# Side-chain swaps in a nanobody against a DUF493 protein

The target was a DUF493 domain-containing protein from Bacteroidota. The site on it comprised the N-terminal helix, a later helix, the C-terminal tail, and some neighboring strands and loops.

Target sequence: MEDLEALLGRLREKLSEQSWPDVYFFKFIVPTDNEKIGMIYAMFDDSADIQMHESKSNKYTSVSIKTVMIDVESILDIYRKASKIEGIISL

The binder was a 120-residue nanobody, starting from this sequence: QVQLVESGGGLVQPGGSLRLSCAASGFTFSDYGLSWVRQAPGEGFEWVSSISTGGTTDDGDSAKGRFTTSRDDAKNTLYLQMSNLQPEDTGVYYCATDTRAGNLIFIDSWGQGTQVTVSS

Predicted structure:
């Protein structure tokens, strides 16, 4: 298991190769659970375009978020918040 | 460059079996956890299973008792042995590298997928 800040450090290096602000796409998969879905919504403001699709089994929900991110650190903060959600997968 | 290529999909009848393979290149395979994820047409993604660098598997509810995930680090290959397949297992199956940090499973790279169709 890798330390979260080490993972985010590598992501910071990759994201710093492009200019910000820009549109960023987050995609998460969570177990279908109103609390977990609410936690994802709470991470974004009203300007974000959020689309959700349940898996065929209805056991998982894919959440796609298209939003403008002002800088790399704001993107990393989203992943820090996501890491508090049990069972979350980031694509 | 990182590449993941899934194969072994196809058309099977209900109750049938398939073995999916994922050939990996461009990275040190043994350093990464791996996952299978699937998507039925018009539906969201579903996590199927994961396997750690140490070979420990973690199965989603749909996989328990029917699917076996394994890795062969010498061949840089991830496998999914599927048995007792049902129509609801139909979809595109993707293999992916993952990094685990806290609760977050981060999918670093994934392939184009292989189609599995279960129909009589």
């Amino acid at each position: 298991m890798e330390d979260l800040e080490a993972l985010l450090g590598r992501l910071r290096e990759k994201l710093s190769e492009q200019s910000w602000p820009d549109v960023y796409f987050f995609k998460f998969i969570v177990p279908t659970d109103n609390e977990k879905i609410g936690m994802i919504y709470a991470m974004f403001d009203d300007s974000a375009d959020i689309q959700m699709h349940e898996s065929k089994s209805n056991k998982y929900t894919s959440v796609s978020i298209k939003t403008v991110m002002i800088d790399v650190e704001s993107i990393l903060d989203i992943y820090r918040k996501a890491s508090k959600i049990e069972g979350i997968i980031s694509l | 460059q990182v590449q993941l290529v899934e194969s072994g999909g196809g058309l099977v009848q209900p109750g049938g079996s398939l073995r999916l393979s994922c050939a990996a290149s461009g990275f040190t395979f043994s350093d990464y956890g791996l996952s299978w994820v699937r998507q039925a047409p018009g539906e969201g993604f579903e996590w199927v299973s994961s396997i750690s660098t140490g070979g420990t598997t973690d199965d989603g509810d749909s996989a328990k008792g029917r699917f076996t995930t394994s890795r062969d680090d010498a061949k840089n290959t991830l496998y999914l042995q599927m048995s007792n397949l049902q129509p609801e297992d139909t979809g595109v199956y993707y293999c992916a590298t993952d990094t685990r940090a806290g609760n977050l499973i981060f999918i670093d790279s994934w392939g184009q997928g292989t189609q599995v169709t279960v129909s009589s």

Nothing here was measured experimentally: all structures and binding effects were computational predictions. Residues are numbered sequentially along each chain, without an antibody numbering scheme.

In the starting model, the binder's third hypervariable loop, CDR3, ran along the target's tail, with Ile105 and Ile107 making backbone hydrogen bonds to it. Between them, binder Phe106 rested against target Leu7, Leu11, Tyr79 and Ser90. Framework residues of the binder, including Phe45 and Trp47, covered the adjoining surface. Each candidate was built on the best design so far, called the current lead, and compared with it.

## Leucine 104 to methionine

Swapping leucine 104 to methionine left the binder's predicted hold tighter than that of the starting design. Leucine had lain against target Ser83, whereas methionine also reached Ile88 and Ser90 in the target's tail. Its longer, flexible side chain probably fitted the space between helix and tail better. Elsewhere, binder Trp110 met target Leu91, while binder Thr99 and Arg100 lost contacts with target Glu2. Met104 was carried forward.

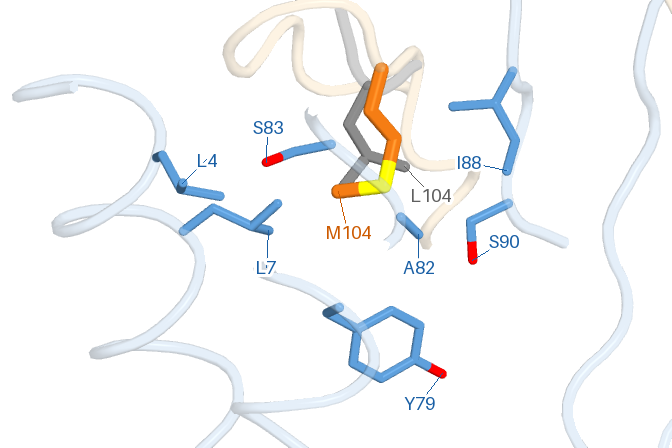
Leucine 104 to methionine, with the old side chain in gray, the new one in orange, and target residues including Ser83, Ile88 and Ser90 in blue. These views use one predicted model apiece and draw its polar contacts as dashes; the text counts only contacts that most of the models share.

## Isoleucine 107 to leucine

For isoleucine 107 to leucine, predicted affinity was about level with the current lead. Leucine kept the backbone hydrogen bond to target Ser90 and the packing against target Ile89 and Leu91, though it no longer packed against Ser90. The two similarly sized hydrophobic residues appeared interchangeable in this setting, and Ile107 stayed.

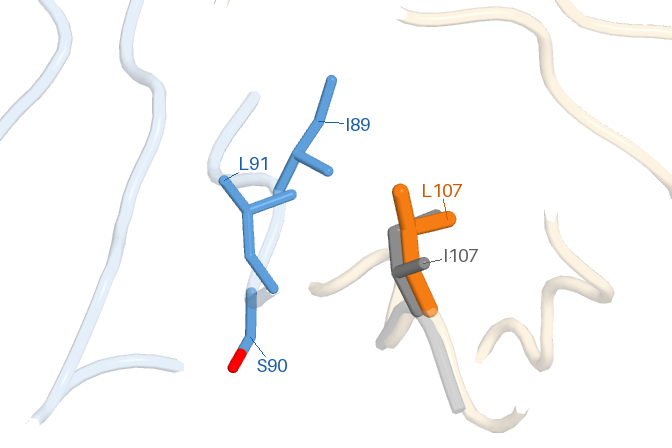
Isoleucine 107 to leucine, beside target Ile89, Ser90 and Leu91.

## Asparagine 103 to alanine

The asparagine 103 to alanine candidate seemed, by prediction, to bind about as strongly as the current lead. Asparagine had hydrogen-bonded to the backbone of target Ser83 and Lys84 and lain along target Lys84, Ile85 and Glu86. Alanine retained only the bond between its own backbone and that of Ser83, while the binder's framework picked up contacts elsewhere. This suggested that the main-chain bond mattered more than the side-chain amide. The swap was not kept.

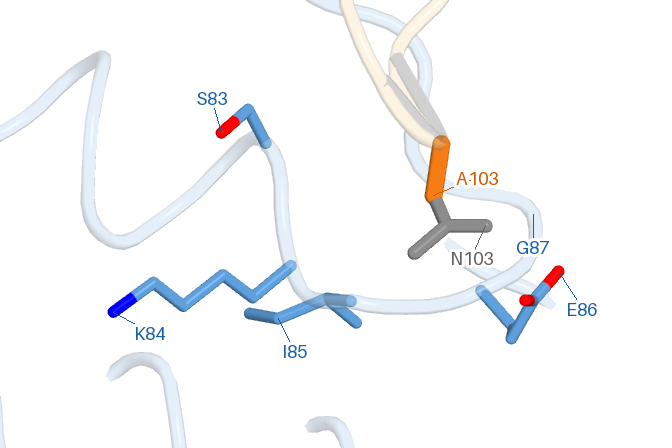
Asparagine 103 to alanine, with target residues Ser83 through Gly87.

## Glycine 102 to arginine and aspartate 108 to glutamate

The computed binding outcome for glycine 102 to arginine together with aspartate 108 to glutamate was a gain over the current lead. Glycine had only grazed target Ser83. Arginine hydrogen-bonded to that residue and leaned against both it and target Leu4, a reminder that arginine offers a hydrocarbon stem as well as a polar tip.

At binder position 108, both the old and new acids formed a salt bridge with target Arg10, although glutamate's extra carbon may have eased the reach. This candidate could not separate the two contributions, and both swaps entered the lead.

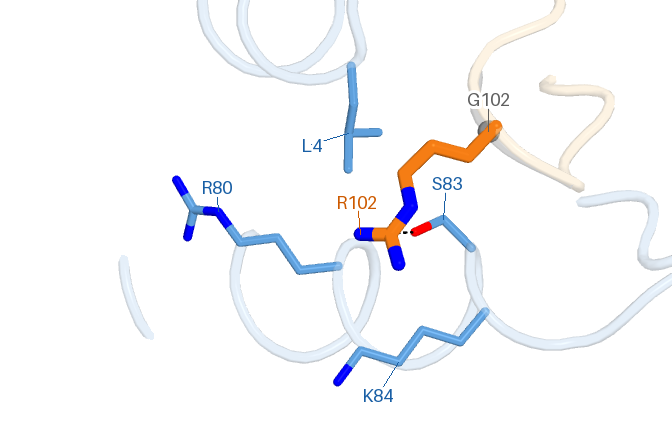
Glycine 102 to arginine, near target Leu4, Arg80, Ser83 and Lys84.

## Isoleucine 107 to glutamine

In the isoleucine 107 to glutamine candidate, the modelled hold was far weaker than the current lead's. The backbone bond to target Ser90 and the contact with target Leu91 survived, but packing against target Ile89 and Ser90 disappeared. A polar amide probably suited this greasy patch poorly, since it would give up water without finding a good partner. The lead was unchanged.

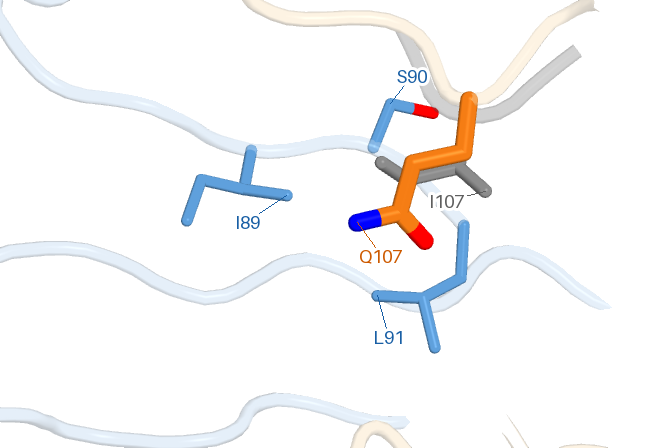
Isoleucine 107 to glutamine, beside target Ile89, Ser90 and Leu91.

## Threonine 99 to leucine and asparagine 103 to tyrosine

Carrying threonine 99 to leucine and asparagine 103 to tyrosine, the binder was expected to attach much less firmly than the current lead. Leu99 still touched target Leu7 but lost threonine's contact with target Glu2. Tyr103 kept the main-chain bond to target Ser83 and the nearby packing, without asparagine's side-chain hydrogen bonds. Binder Asp61 also parted from target Ser57.

Alanine had shed the same side-chain bonds harmlessly, so tyrosine's bulk or the change at position 99 seemed likelier causes. Neither could be singled out, and both swaps were dropped.

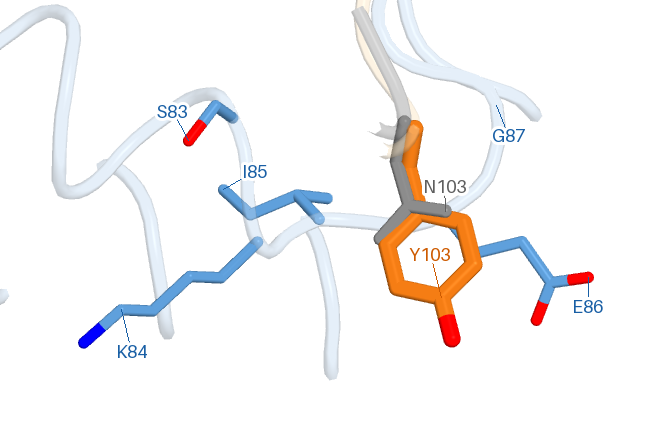
Asparagine 103 to tyrosine, with target residues Ser83 through Gly87.

## Asparagine 103 to glycine

Changing asparagine 103 to glycine left the predicted grip looser than that of the current lead. Glycine merely brushed target Ser83, Ile85, Gly87 and Ile88 and, unlike alanine, lost the main-chain bond to Ser83. Glycine allows a backbone much more freedom, which may have unsettled this part of the loop. Asn103 was retained.

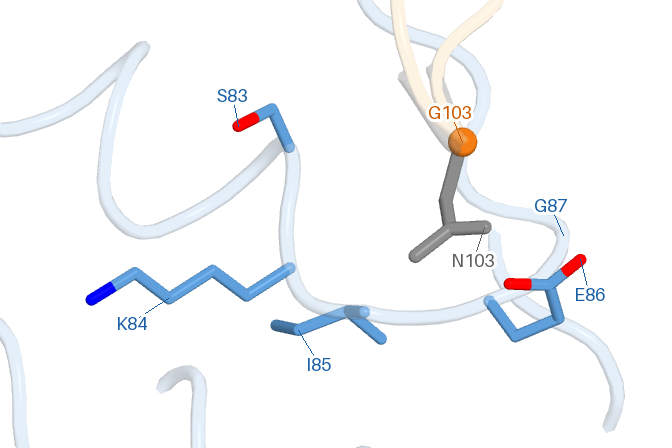
Asparagine 103 to glycine, with target residues Ser83 through Gly87.

## Asparagine 103 to glycine and methionine 104 to leucine

With asparagine 103 to glycine and methionine 104 to leucine, predicted affinity fell sharply from the current lead. Glycine again lost the hydrogen bonds to the target. Leucine touched target Leu4 and Ser83 but gave up methionine's reach to target Ile88 and Ser90, and binder Asp61 lost hold of target Ser57. The drop exceeded that for glycine alone, consistent with the earlier preference for Met104. Neither swap was kept.

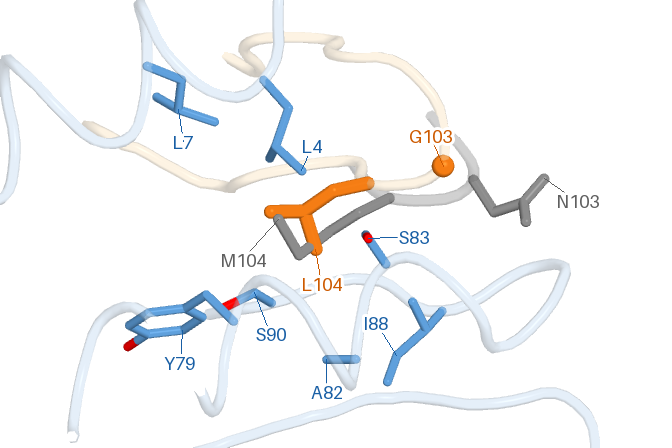
Methionine 104 to leucine and asparagine 103 to glycine, with target residues including Leu4, Ser83, Ile88 and Ser90.

## Arginine 102 to serine and isoleucine 107 to glycine

The candidate combining arginine 102 to serine with isoleucine 107 to glycine appeared, in the predictions, to bind far less strongly than the current lead. Arg102 had engaged target Leu4 and Ser83, and Ile107 had covered the end of the target's tail. The new complex could not be modelled reliably, so its contacts were unknown. Stripping side-chain bulk from both places was a plausible cause, and the lead stood.

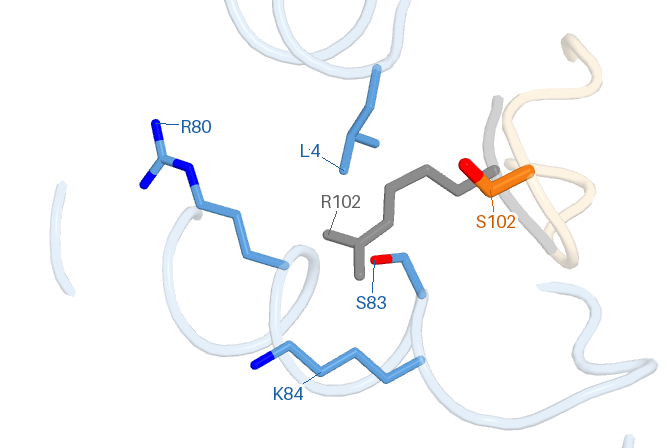
Arginine 102 to serine, with target Leu4, Arg80, Ser83 and Lys84.

## Isoleucine 107 to leucine, alongside Arg102 and Glu108

The predicted outcome for isoleucine 107 to leucine, now made in a lead containing Arg102 and Glu108, was a gain. Locally, leucine behaved as before, lying against target Ile89 and Leu91 and keeping the backbone bond to target Ser90.

Farther away, binder Phe45 gained packing against target Lys27 and a backbone hydrogen bond to target Ser62, and binder Glu88 met target Lys56. A close approach of like charges, between binder Lys64 and target Lys59, vanished, as did a bond from binder Asp61 to the backbone of target Ser57. The local contacts did not explain why the same swap fared differently this time, but the framework may have settled more favorably. Leu107 joined the lead.

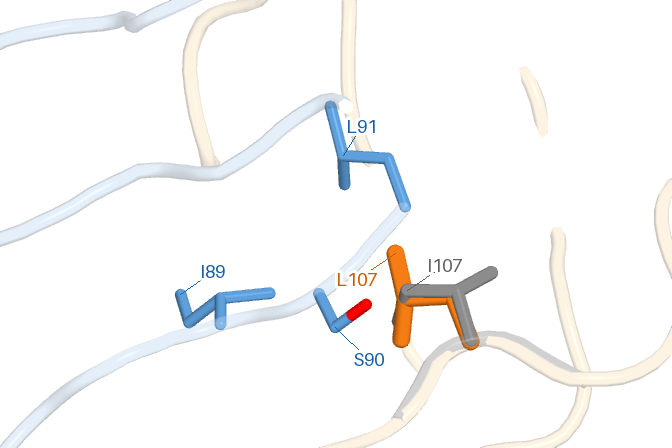
Isoleucine 107 to leucine, shown with target Ile89, Ser90 and Leu91.

## Isoleucine 105 to histidine

In the isoleucine 105 to histidine candidate, the computed hold was essentially that of the current lead. Like isoleucine, histidine made backbone bonds with target Ile88 and Ser90 and rested on target Ile89. The position seemed to work mainly through its backbone. Ile105 stayed.

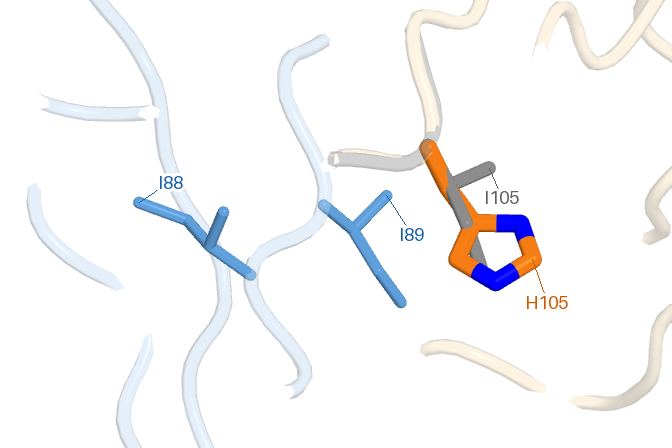
Isoleucine 105 to histidine, beside target Ile88 and Ile89.

## Isoleucine 105 to glutamine

Carrying isoleucine 105 to glutamine, the binder was predicted to attach about as firmly as the current lead. The same backbone bonds and contact with target Ile89 persisted, and binder Glu108 additionally touched target Leu7. Glutamine had been very costly at position 107, so these two positions along the same tail apparently differed in their need for a hydrophobic side chain. The swap was not adopted.

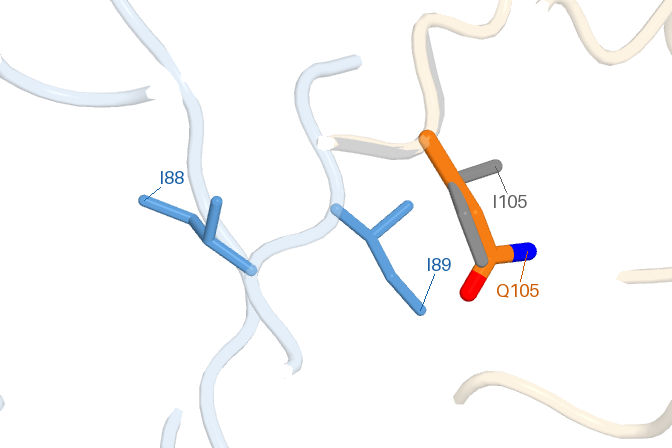
Isoleucine 105 to glutamine, beside target Ile88 and Ile89.

## Asparagine 103 to valine

Swapping asparagine 103 to valine left the modelled hold looser than the current lead's. Valine kept the main-chain bond to target Ser83 and lay along target Lys84, Ile85 and Glu86, but could not make asparagine's side-chain bonds. Because alanine had been tolerated in an earlier lead, that loss was an incomplete explanation. Valine branches close to the backbone and may have strained the loop. The lead kept Asn103.

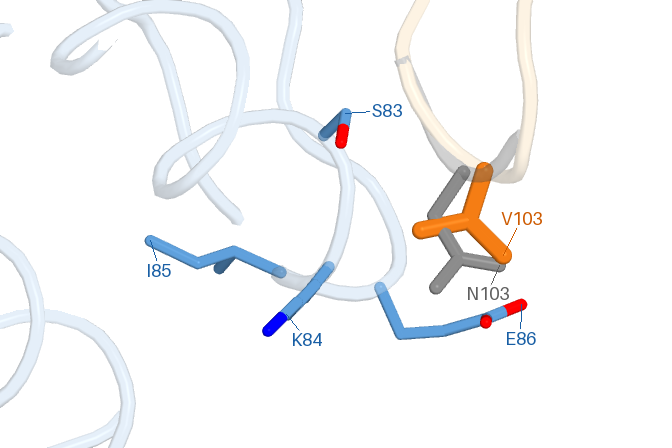
Asparagine 103 to valine, with target residues Ser83 through Glu86.

## Glutamate 108 to leucine

For glutamate 108 to leucine, predicted affinity was down relative to the current lead. The salt bridge to target Arg10 disappeared, and leucine found no lasting partner. Framework contacts also shifted: some formed around target Lys56, while binder Asp61 lost its salt bridge to target Lys59. An uncharged side chain probably had little to offer the basic face of the target's first helix, and the swap was discarded.

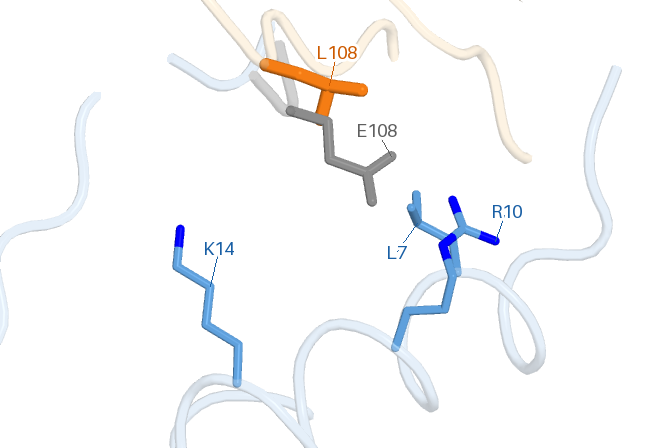
Glutamate 108 to leucine, near target Leu7, Arg10 and Lys14.

## Glutamate 108 to aspartate

The glutamate 108 to aspartate candidate seemed, as computed, to bind less strongly than the current lead. Aspartate preserved the charge but lost the bridge to target Arg10 and only skimmed target Lys14. It had made that bridge in an earlier lead, so the shorter acid was perhaps at the limit of its reach. This single reversal supported a contribution from Glu108 itself, which remained in place.

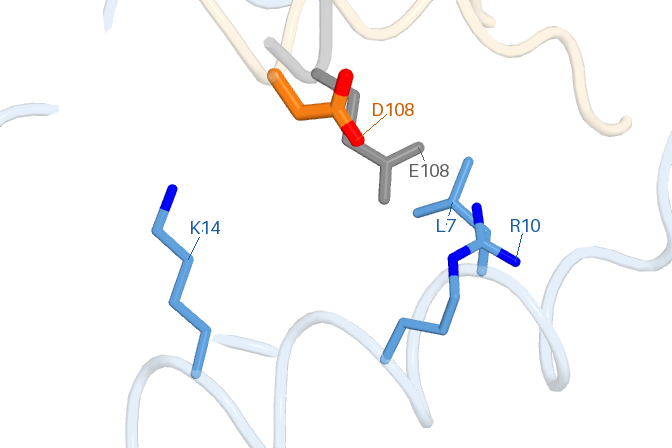
Glutamate 108 to aspartate, near target Leu7, Arg10 and Lys14.

## Arginine 100 to valine and asparagine 103 to glycine

The predicted outcome for arginine 100 to valine with asparagine 103 to glycine was a large loss against the current lead. Arg100 had lain against target Met1 and shared a backbone bond with target Glu2, whereas valine made no stable contact. Gly103 had only a glancing encounter with target Ile88. Glycine alone had cost less, hinting that releasing the target's N-terminus added to the damage, although that comparison involved a different lead. Neither swap was carried forward.

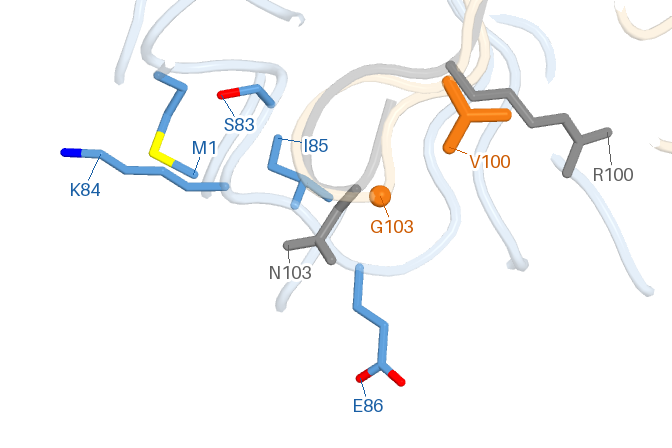
Asparagine 103 to glycine and arginine 100 to valine, with target Met1 and Ser83 through Glu86.

## Alanine 101 to valine and arginine 102 to tyrosine

In the candidate with alanine 101 to valine and arginine 102 to tyrosine, the predicted hold was weaker than the current lead's. Valine extended alanine's contact with target Leu4 to target Glu2 and Leu7, and tyrosine, like arginine, lay against target Leu4 and Ser83. However, binder Arg100 left target Met1, binder Asn103 lost its side-chain bond to target Ser83, and binder Phe45 lost its bond to target Ser62. Either new side chain may have displaced its neighbors, outweighing the added packing. The pair was set aside.

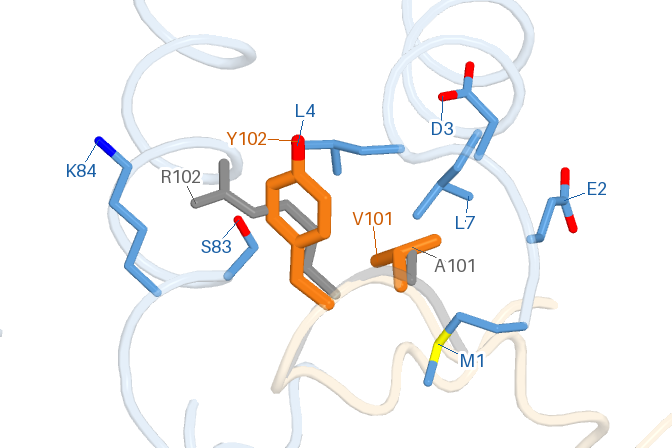
Alanine 101 to valine and arginine 102 to tyrosine, with target residues including Met1, Glu2, Leu4, Leu7 and Ser83.

## The resulting design

The best design combined leucine 104 to methionine, glycine 102 to arginine, aspartate 108 to glutamate and isoleucine 107 to leucine. It was predicted to bind far better than the starting nanobody, and its interface was modelled with confidence.

Final sequence: QVQLVESGGGLVQPGGSLRLSCAASGFTFSDYGLSWVRQAPGEGFEWVSSISTGGTTDDGDSAKGRFTTSRDDAKNTLYLQMSNLQPEDTGVYYCATDTRARNMIFLESWGQGTQVTVSS

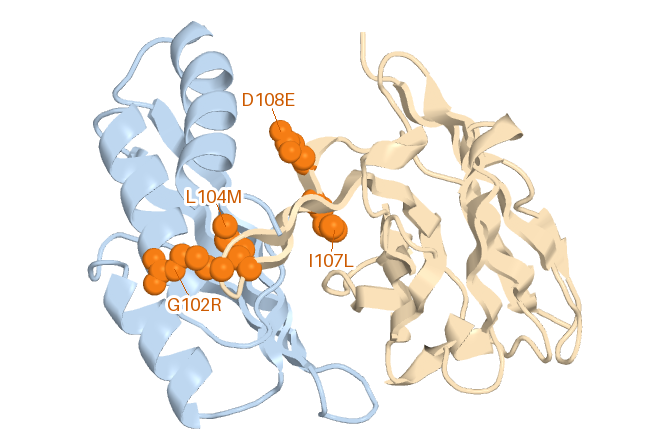
The whole final complex, with the target in pale blue, the binder in pale orange, and the side chains that differ from the start as orange spheres.

## What this target wants from a binder

The predictions favored a CDR3 anchored by backbone hydrogen bonds: binder positions 105 and 107 to the target's tail, 103 to target Ser83, and 100 to target Glu2. Binder Phe106 against the helices, and framework Phe45 and Trp47 beside the tail, supplied aromatic packing, though none was varied.

Among the binder's side chains, the predictions favored a long, flexible hydrophobe at 104, where methionine spanned helix and tail, and an aliphatic residue at 107, where leucine matched or beat isoleucine depending on its neighbors. At 108 they preferred glutamate, with both the charge and the length to pair with target Arg10. Position 103 suited asparagine or alanine, while 105 accepted histidine or glutamine in place of isoleucine. Arginines at 100 and 102 belonged to the best design, but neither was tested alone.

The predictions argued against glycine or valine at 103, glutamine at 107, and a shorter or uncharged residue at 108. Paired swaps that stripped positions 102 and 107, or brought larger hydrophobic and aromatic groups into positions 99 to 103, were also disfavored.